Designing a minibinder against a plasmid stabilization system protein

This site poses a problem of mixed chemistry: a binder must cover exposed hydrophobic side chains while accommodating the backbone groups and charges around them. The target is a plasmid stabilization system protein from Pasteurellaceae.

Target sequence: MANLILTTQAENDIDEIIDNVVEFTGYEQSGIKLHTDIFKKLKLLEFMPTIGITRNDGTRETFVRNYRIVYEIIEEDIFIITIIHTRRLYPRPS

Starting binder: SNLTLEEVKEFGEILSQAVNLVIRARLENGEDSGPEEEKIVERATEKIRAWFKKHGLGVEAAKSAFKIFKILFPNDAELGQEIFNRVLKRL

Folding the sequences together gives this model.
Amino acid sequence: MANLILTTQAENDIDEIIDNVVEFTGYEQSGIKLHTDIFKKLKLLEFMPTIGITRNDGTRETFVRNYRIVYEIIEEDIFIITIIHTRRLYPRPS
Amino acid sequence: SNLTLEEVKEFGEILSQAVNLVIRARLENGEDSGPEEEKIVERATEKIRAWFKKHGLGVEAAKSAFKIFKILFPNDAELGQEIFNRVLKRL
């Protein structure tokens, strides 16, 4: 079983995403549901690390709702690099 | 009911990767994604045929594996169903 590691960046990304959805909708339940869906996908990555597709830089990506999860597999560990809305640029502009 | 864990994981990987590729194609190409989606479906079909050959399986096994896919990947079930239907037509 692979070890999944949320980077500090990815943790902050999740918090920001949830805060933004709650602010946009006005409903805490929207945030709870999205948080659940994100963590279900992360659980699947632990079970099946190779379900994502390769990016040009050698990292991998998978999707949940309108969000891209960018991750890397190093040996048997899965590092969640960032979680970003699909309409935003990634890699992030300098 | 008689699929091994390996068979289920391999099928799930094929279909999940196809789902992710279609999502990316639609993000990148919008209304013009059709030709790229066709390539993705053709490649997924080839991989499922290889999966059949590797394990001595057929279409009924793929249908069973897809039922399991929907349980494991509920958020991908709708697009997964669309892609799987298109794969079935090519098999």

The binder's first helix runs from target F47 and M48, past I51 and I53, to F63 and T86. Binder F73, in a loop, and D76, in helix 4, meet target L44 and K41 respectively. Each round mutates the incumbent, the best design so far. All structures and outcomes here are computed predictions, untested by experiment.

Q: Would K9Y with G12L strengthen the binder's grip?

A: Yes, predicted binding strengthens, and this becomes the incumbent. In helix 1, Y9 keeps lysine's packing against target F47 and M48 but loses its hydrogen bond to the F47 backbone. L12 rests on M48, which glycine only grazed, while binder F73 loses that contact. Better cover for this hydrophobic patch may explain the pair's gain.

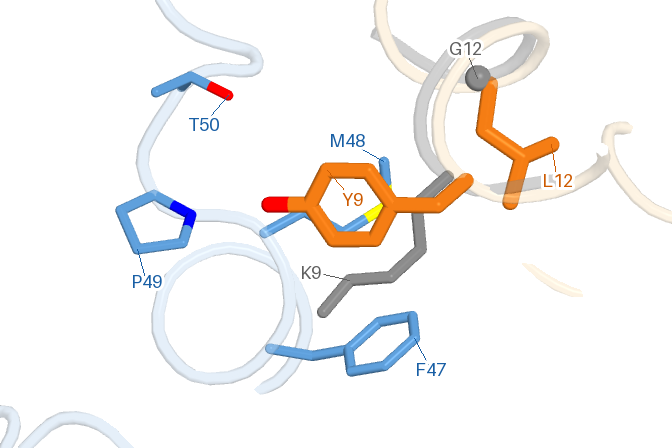
K9Y and G12L beside target F47 and M48, with old side chains gray, new ones orange and target residues blue. Dashes in these pictures mark polar contacts in a single prediction; a bond that most other predictions lack is treated as absent in the text.

Q: Do S16L, N20G and L72F sacrifice binding strength?

A: Yes, much predicted strength is lost. L16 adds contact with target L44, but F72, in helix 3, finds no steady partner. G20 gives up hydrogen bonds to target T62 and the I51 backbone, along with close packing. Glycine also tends to destabilize helices, making it a plausible culprit.

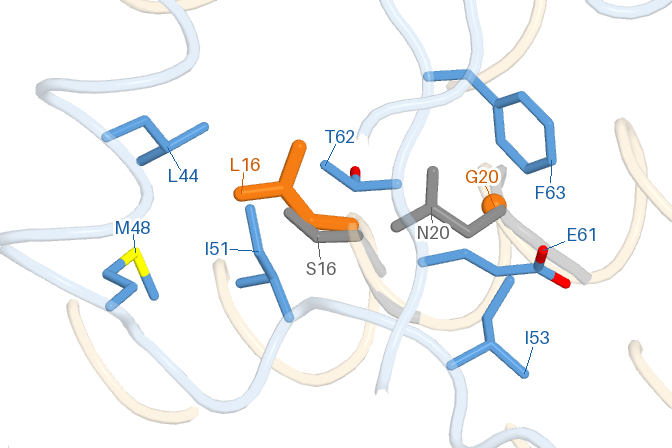
N20G and S16L with target L44, I51, I53, T62 and F63.

Q: Do L12E and D76E render the binder less effective?

A: Yes, it is predicted to bind less effectively. E12 still lies against target M48, and E76 keeps the salt bridge to target K41. The contacts explain little, though a carboxylate probably suits methionine less well than leucine does.

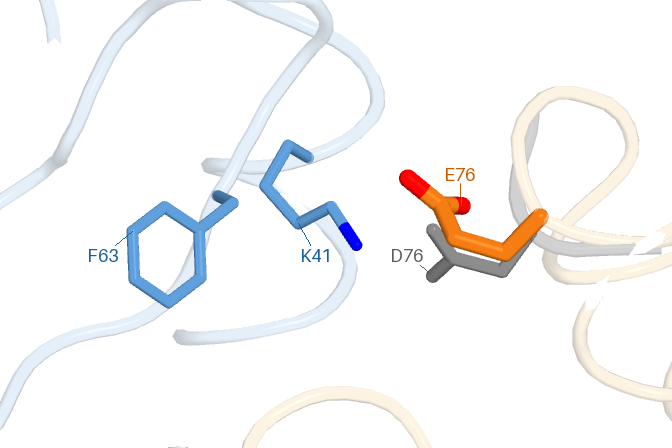
D76E with target K41 and F63.

Q: Is binding enhanced by Y9N, L27Y and F73Q?

A: No, modelled binding is greatly diminished. Y27 adds hydrogen bonds to target R65, N66 and R87, but N9 leaves target F47, and Q73 trades packing on target I51 for a hydrogen bond to K41. Binder R24 also loses its bond to target T54. The new polar contacts apparently cannot repay these losses.

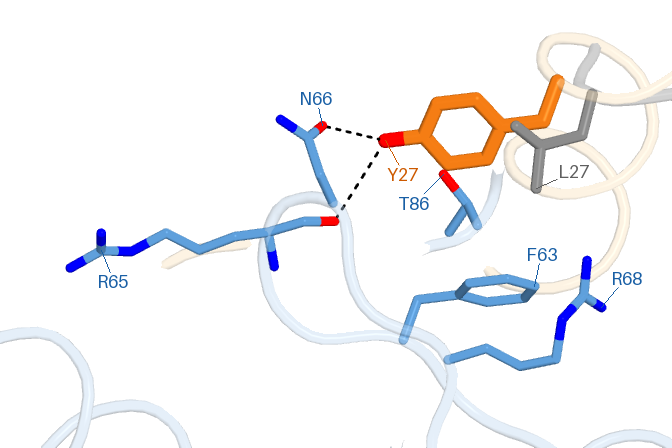
L27Y with target F63, R65, N66 and T86.

Q: Is Y9K with H55Y likely to strengthen binding?

A: No, it is expected to weaken it. K9 still reaches target F47 and M48, and binder position 55, in helix 2, has no steady target contact either way. This suggests that tyrosine's ring suits the patch better than lysine, although an indirect cost from H55Y remains possible.

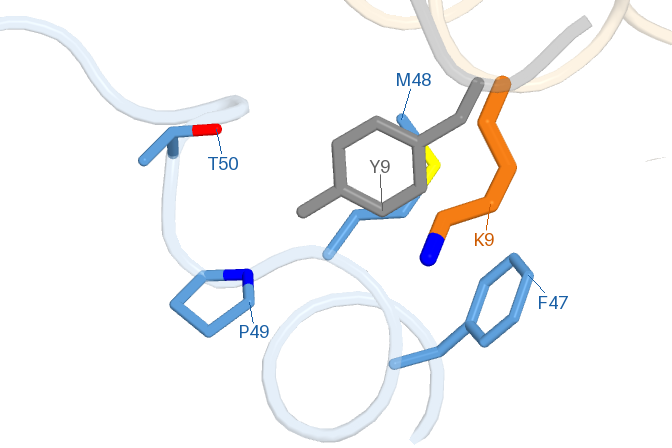
Y9K beside target F47 and M48.

Q: Would S16I, N75Y and D76T tighten the hold on the target?

A: No, the computed hold weakens. I16 meets target I51 as serine did, and Y75 hydrogen bonds to target K33 and D37. However, T76 drops the salt bridge to target K41, while binder Q17 and N20 lose some packing. Either loss could outweigh the added bonds.

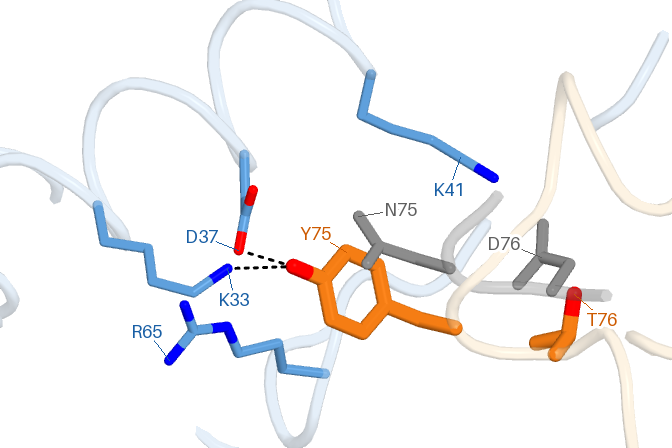
N75Y and D76T with target K33, D37, K41 and R65.

Q: Do Q17V, R24S and D76Y cost binding strength?

A: Yes, the predicted cost is large, and the binder cannot be placed reliably. In the incumbent, Q17 and R24 hydrogen bond to the target backbone at T50 and T54, while R24 and D76 pair with target E61 and K41. The replacements cannot form those salt bridges, which may contribute.

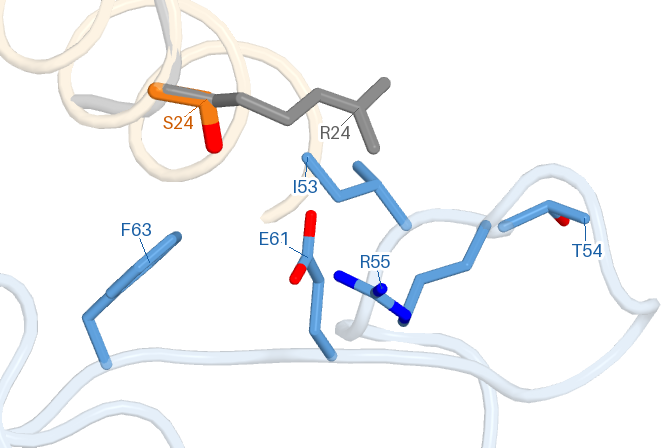
R24S laid onto the incumbent's pose, with target I53, T54 and E61.

Q: Does Q17G with L27Q make the binder less effective?

A: Yes, far less effective in the prediction. G17 loses the hydrogen bond to target T50 and only brushes I51 and I53. Q27 keeps its contacts with target F63 and T86 and adds a bond to R68. The visible losses point toward glycine, but neither mutation is tested alone.

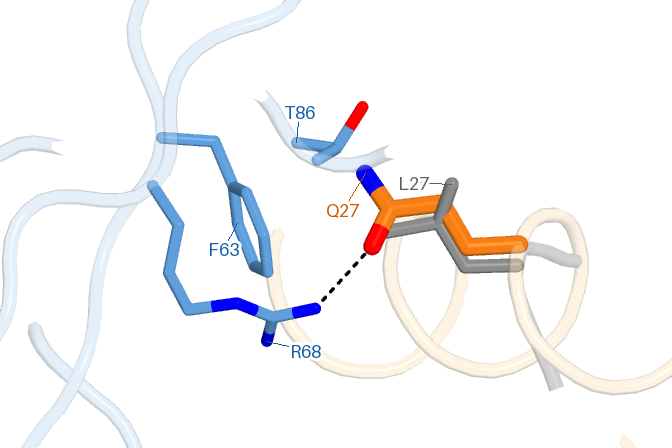
L27Q with target F63, R68 and T86.

Q: Is binding enhanced in the N20H, L27A and L72I variant?

A: No, predicted binding falls sharply, with no trustworthy bound arrangement. Histidine may not fit where N20 bonds to target I51 and T62, and alanine offers less surface to target F63 and T86. Both explanations rest on the incumbent's contacts.

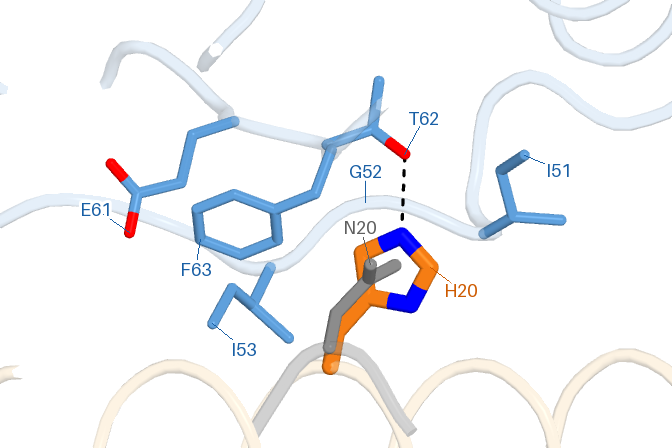
N20H with target I51, I53, T62 and F63.

Q: Are Y9F, R24Q and F73V likely to improve binding?

A: No, much weaker binding is expected. Q24 replaces the salt bridge to target E61 with a hydrogen bond and no longer bonds to the T54 backbone. F9 loses target M48, and the smaller V73 loses target I51. Charge pairing and hydrophobic cover both seem to suffer.

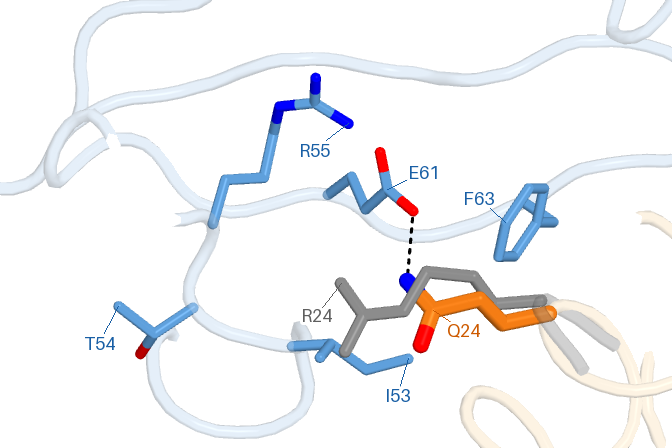
R24Q with target I53, T54 and E61.

Q: Would Y9F with R24D strengthen the grip?

A: No, the modelled grip is far weaker, and the binder's placement is uncertain. D24 would put a negative charge near target E61, where arginine supplied a positive one. Repulsion seems a likelier cause than the missing hydroxyl at binder position 9, though the two are not separated.

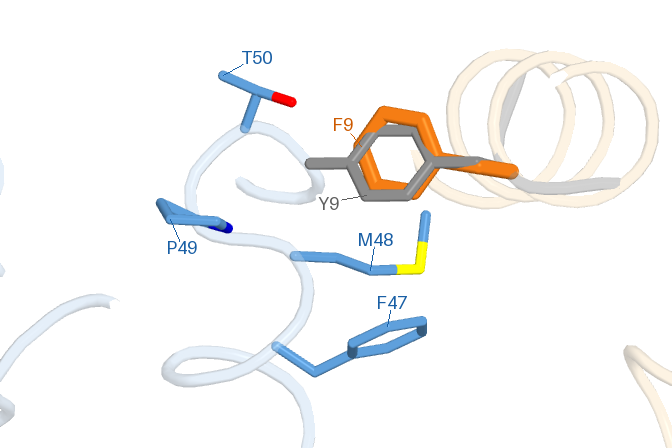
Y9F laid onto the incumbent's pose, beside target F47 and M48.

Q: Do N20L and R24Q sacrifice strength?

A: Yes, computed strength drops steeply, and no dependable binding geometry emerges. Leucine's side chain cannot make the hydrogen bonds to target I51 and T62, and glutamine has no charge to offer target E61. These binder positions lie a helical turn apart and may jointly hold helix 1 in register.

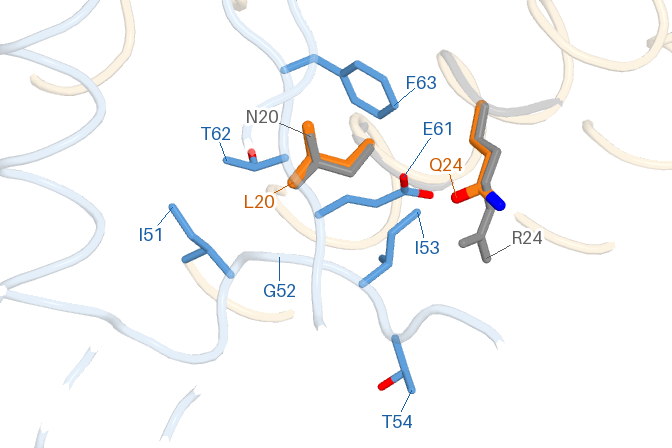
N20L and R24Q laid onto the incumbent's pose, with target I51, T54, E61 and T62.

Q: Do L21I, L27D and N75Y leave the binder less effective?

A: Yes, predicted binding is much poorer. I21 retains target I53, D27 gains a salt bridge to target R68, and Y75 again bonds to target K33 and D37. Yet D27 abandons target F63. Uncovering that ring and stripping water from a carboxylate may cost more than the new bonds return.

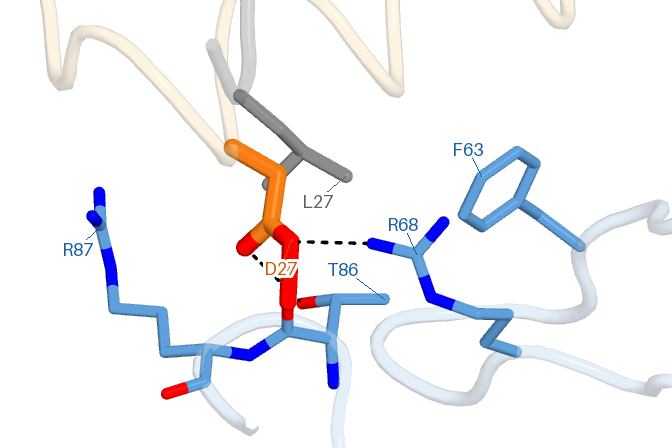
L27D with target F63, R68, T86 and R87.

Q: Is binding enhanced by L21E, F52R and P74E?

A: Yes, predicted binding is enhanced, and all three pass into the new incumbent. In helix 4, E74 forms a salt bridge to target K40 where proline had no steady contact. E21 still rests against target I53, binder R52 stays off the interface, and binder F73 regains target M48. Adding a charge pair while preserving packing is a plausible explanation, but the credit belongs to the set.

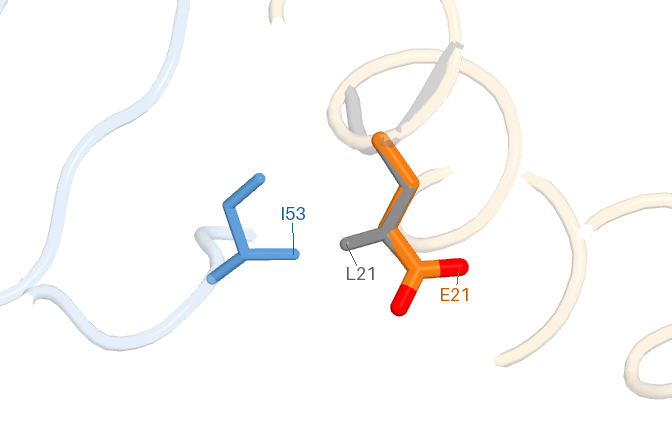
L21E beside target I53.

Q: Is L27M with F73W likely to strengthen binding?

A: No, it is expected to weaken it greatly. M27 still meets target F63 and T86, and W73 still meets target L44, M48 and I51, so the contacts do not explain the drop. Tryptophan's bulk or methionine's flexibility might spoil the fit.

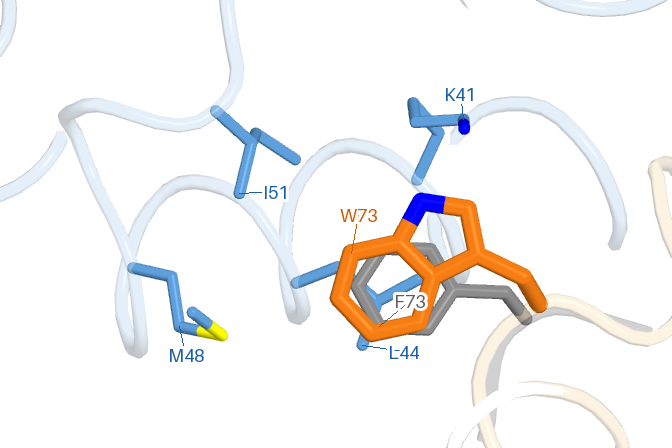
F73W with target L44, M48 and I51.

Q: Would N20I with L72I give a firmer grip?

A: No, the predicted grip is much looser. I20 lies against target G52, I53, T62 and F63 but lacks asparagine's hydrogen bonds, and binder R24 loses contact with F63. I72 only skims target L44, as leucine did. Packing alone seems a poor substitute for the bonds of N20.

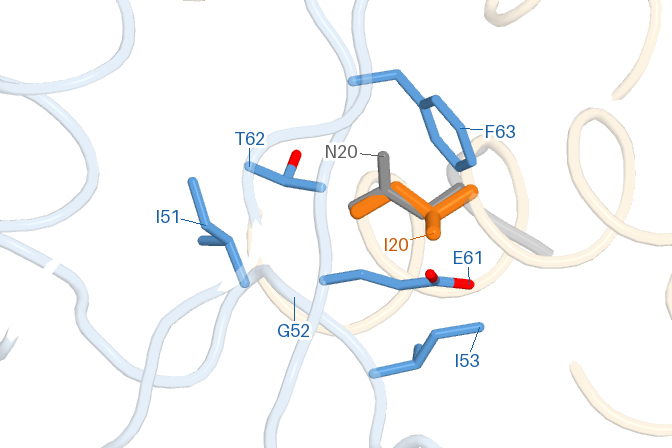
N20I with target G52, I53, T62 and F63.

The best design overall carries K9Y, G12L, L21E, F52R and P74E. It is predicted to bind far better than the start, with a confidently modelled interface.

Final binder: SNLTLEEVYEFLEILSQAVNEVIRARLENGEDSGPEEEKIVERATEKIRAWRKKHGLGVEAAKSAFKIFKILFENDAELGQEIFNRVLKRL

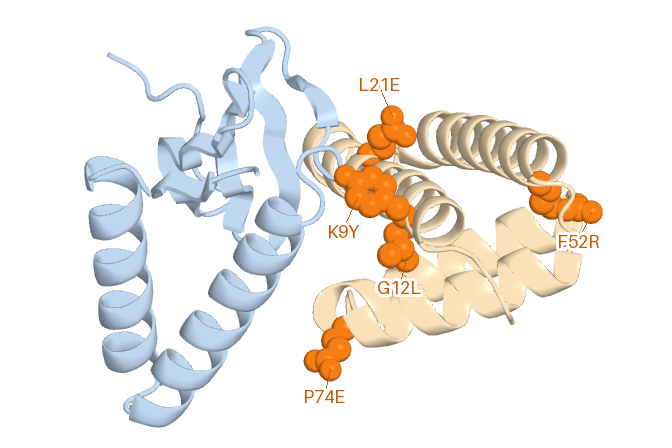
The final complex, with the target pale blue, the binder pale orange and side chains that differ from the start as orange spheres.

For this target, the predictions favor a helix with hydrophobic contacts flanking a polar middle. Binder Y9 and L12 cover target M48, while binder I23 and L27 cover target F63. Between them, the amides of Q17 and N20 bond to the target backbone, and the long, positive R24 pairs with target E61. Alongside, binder F73 fits target L44, M48 and I51, and the acidic E74 and D76 face target K40 and K41.

Because the mutations come in groups, these preferences are inferences. The predictions disfavor variants that put glycine at binder positions 17 or 20, replace N20, remove the positive charge at 24, or exchange L27 or F73, even for other hydrophobic residues. They also discourage adding hydrogen bonds at the expense of existing packing and salt bridges.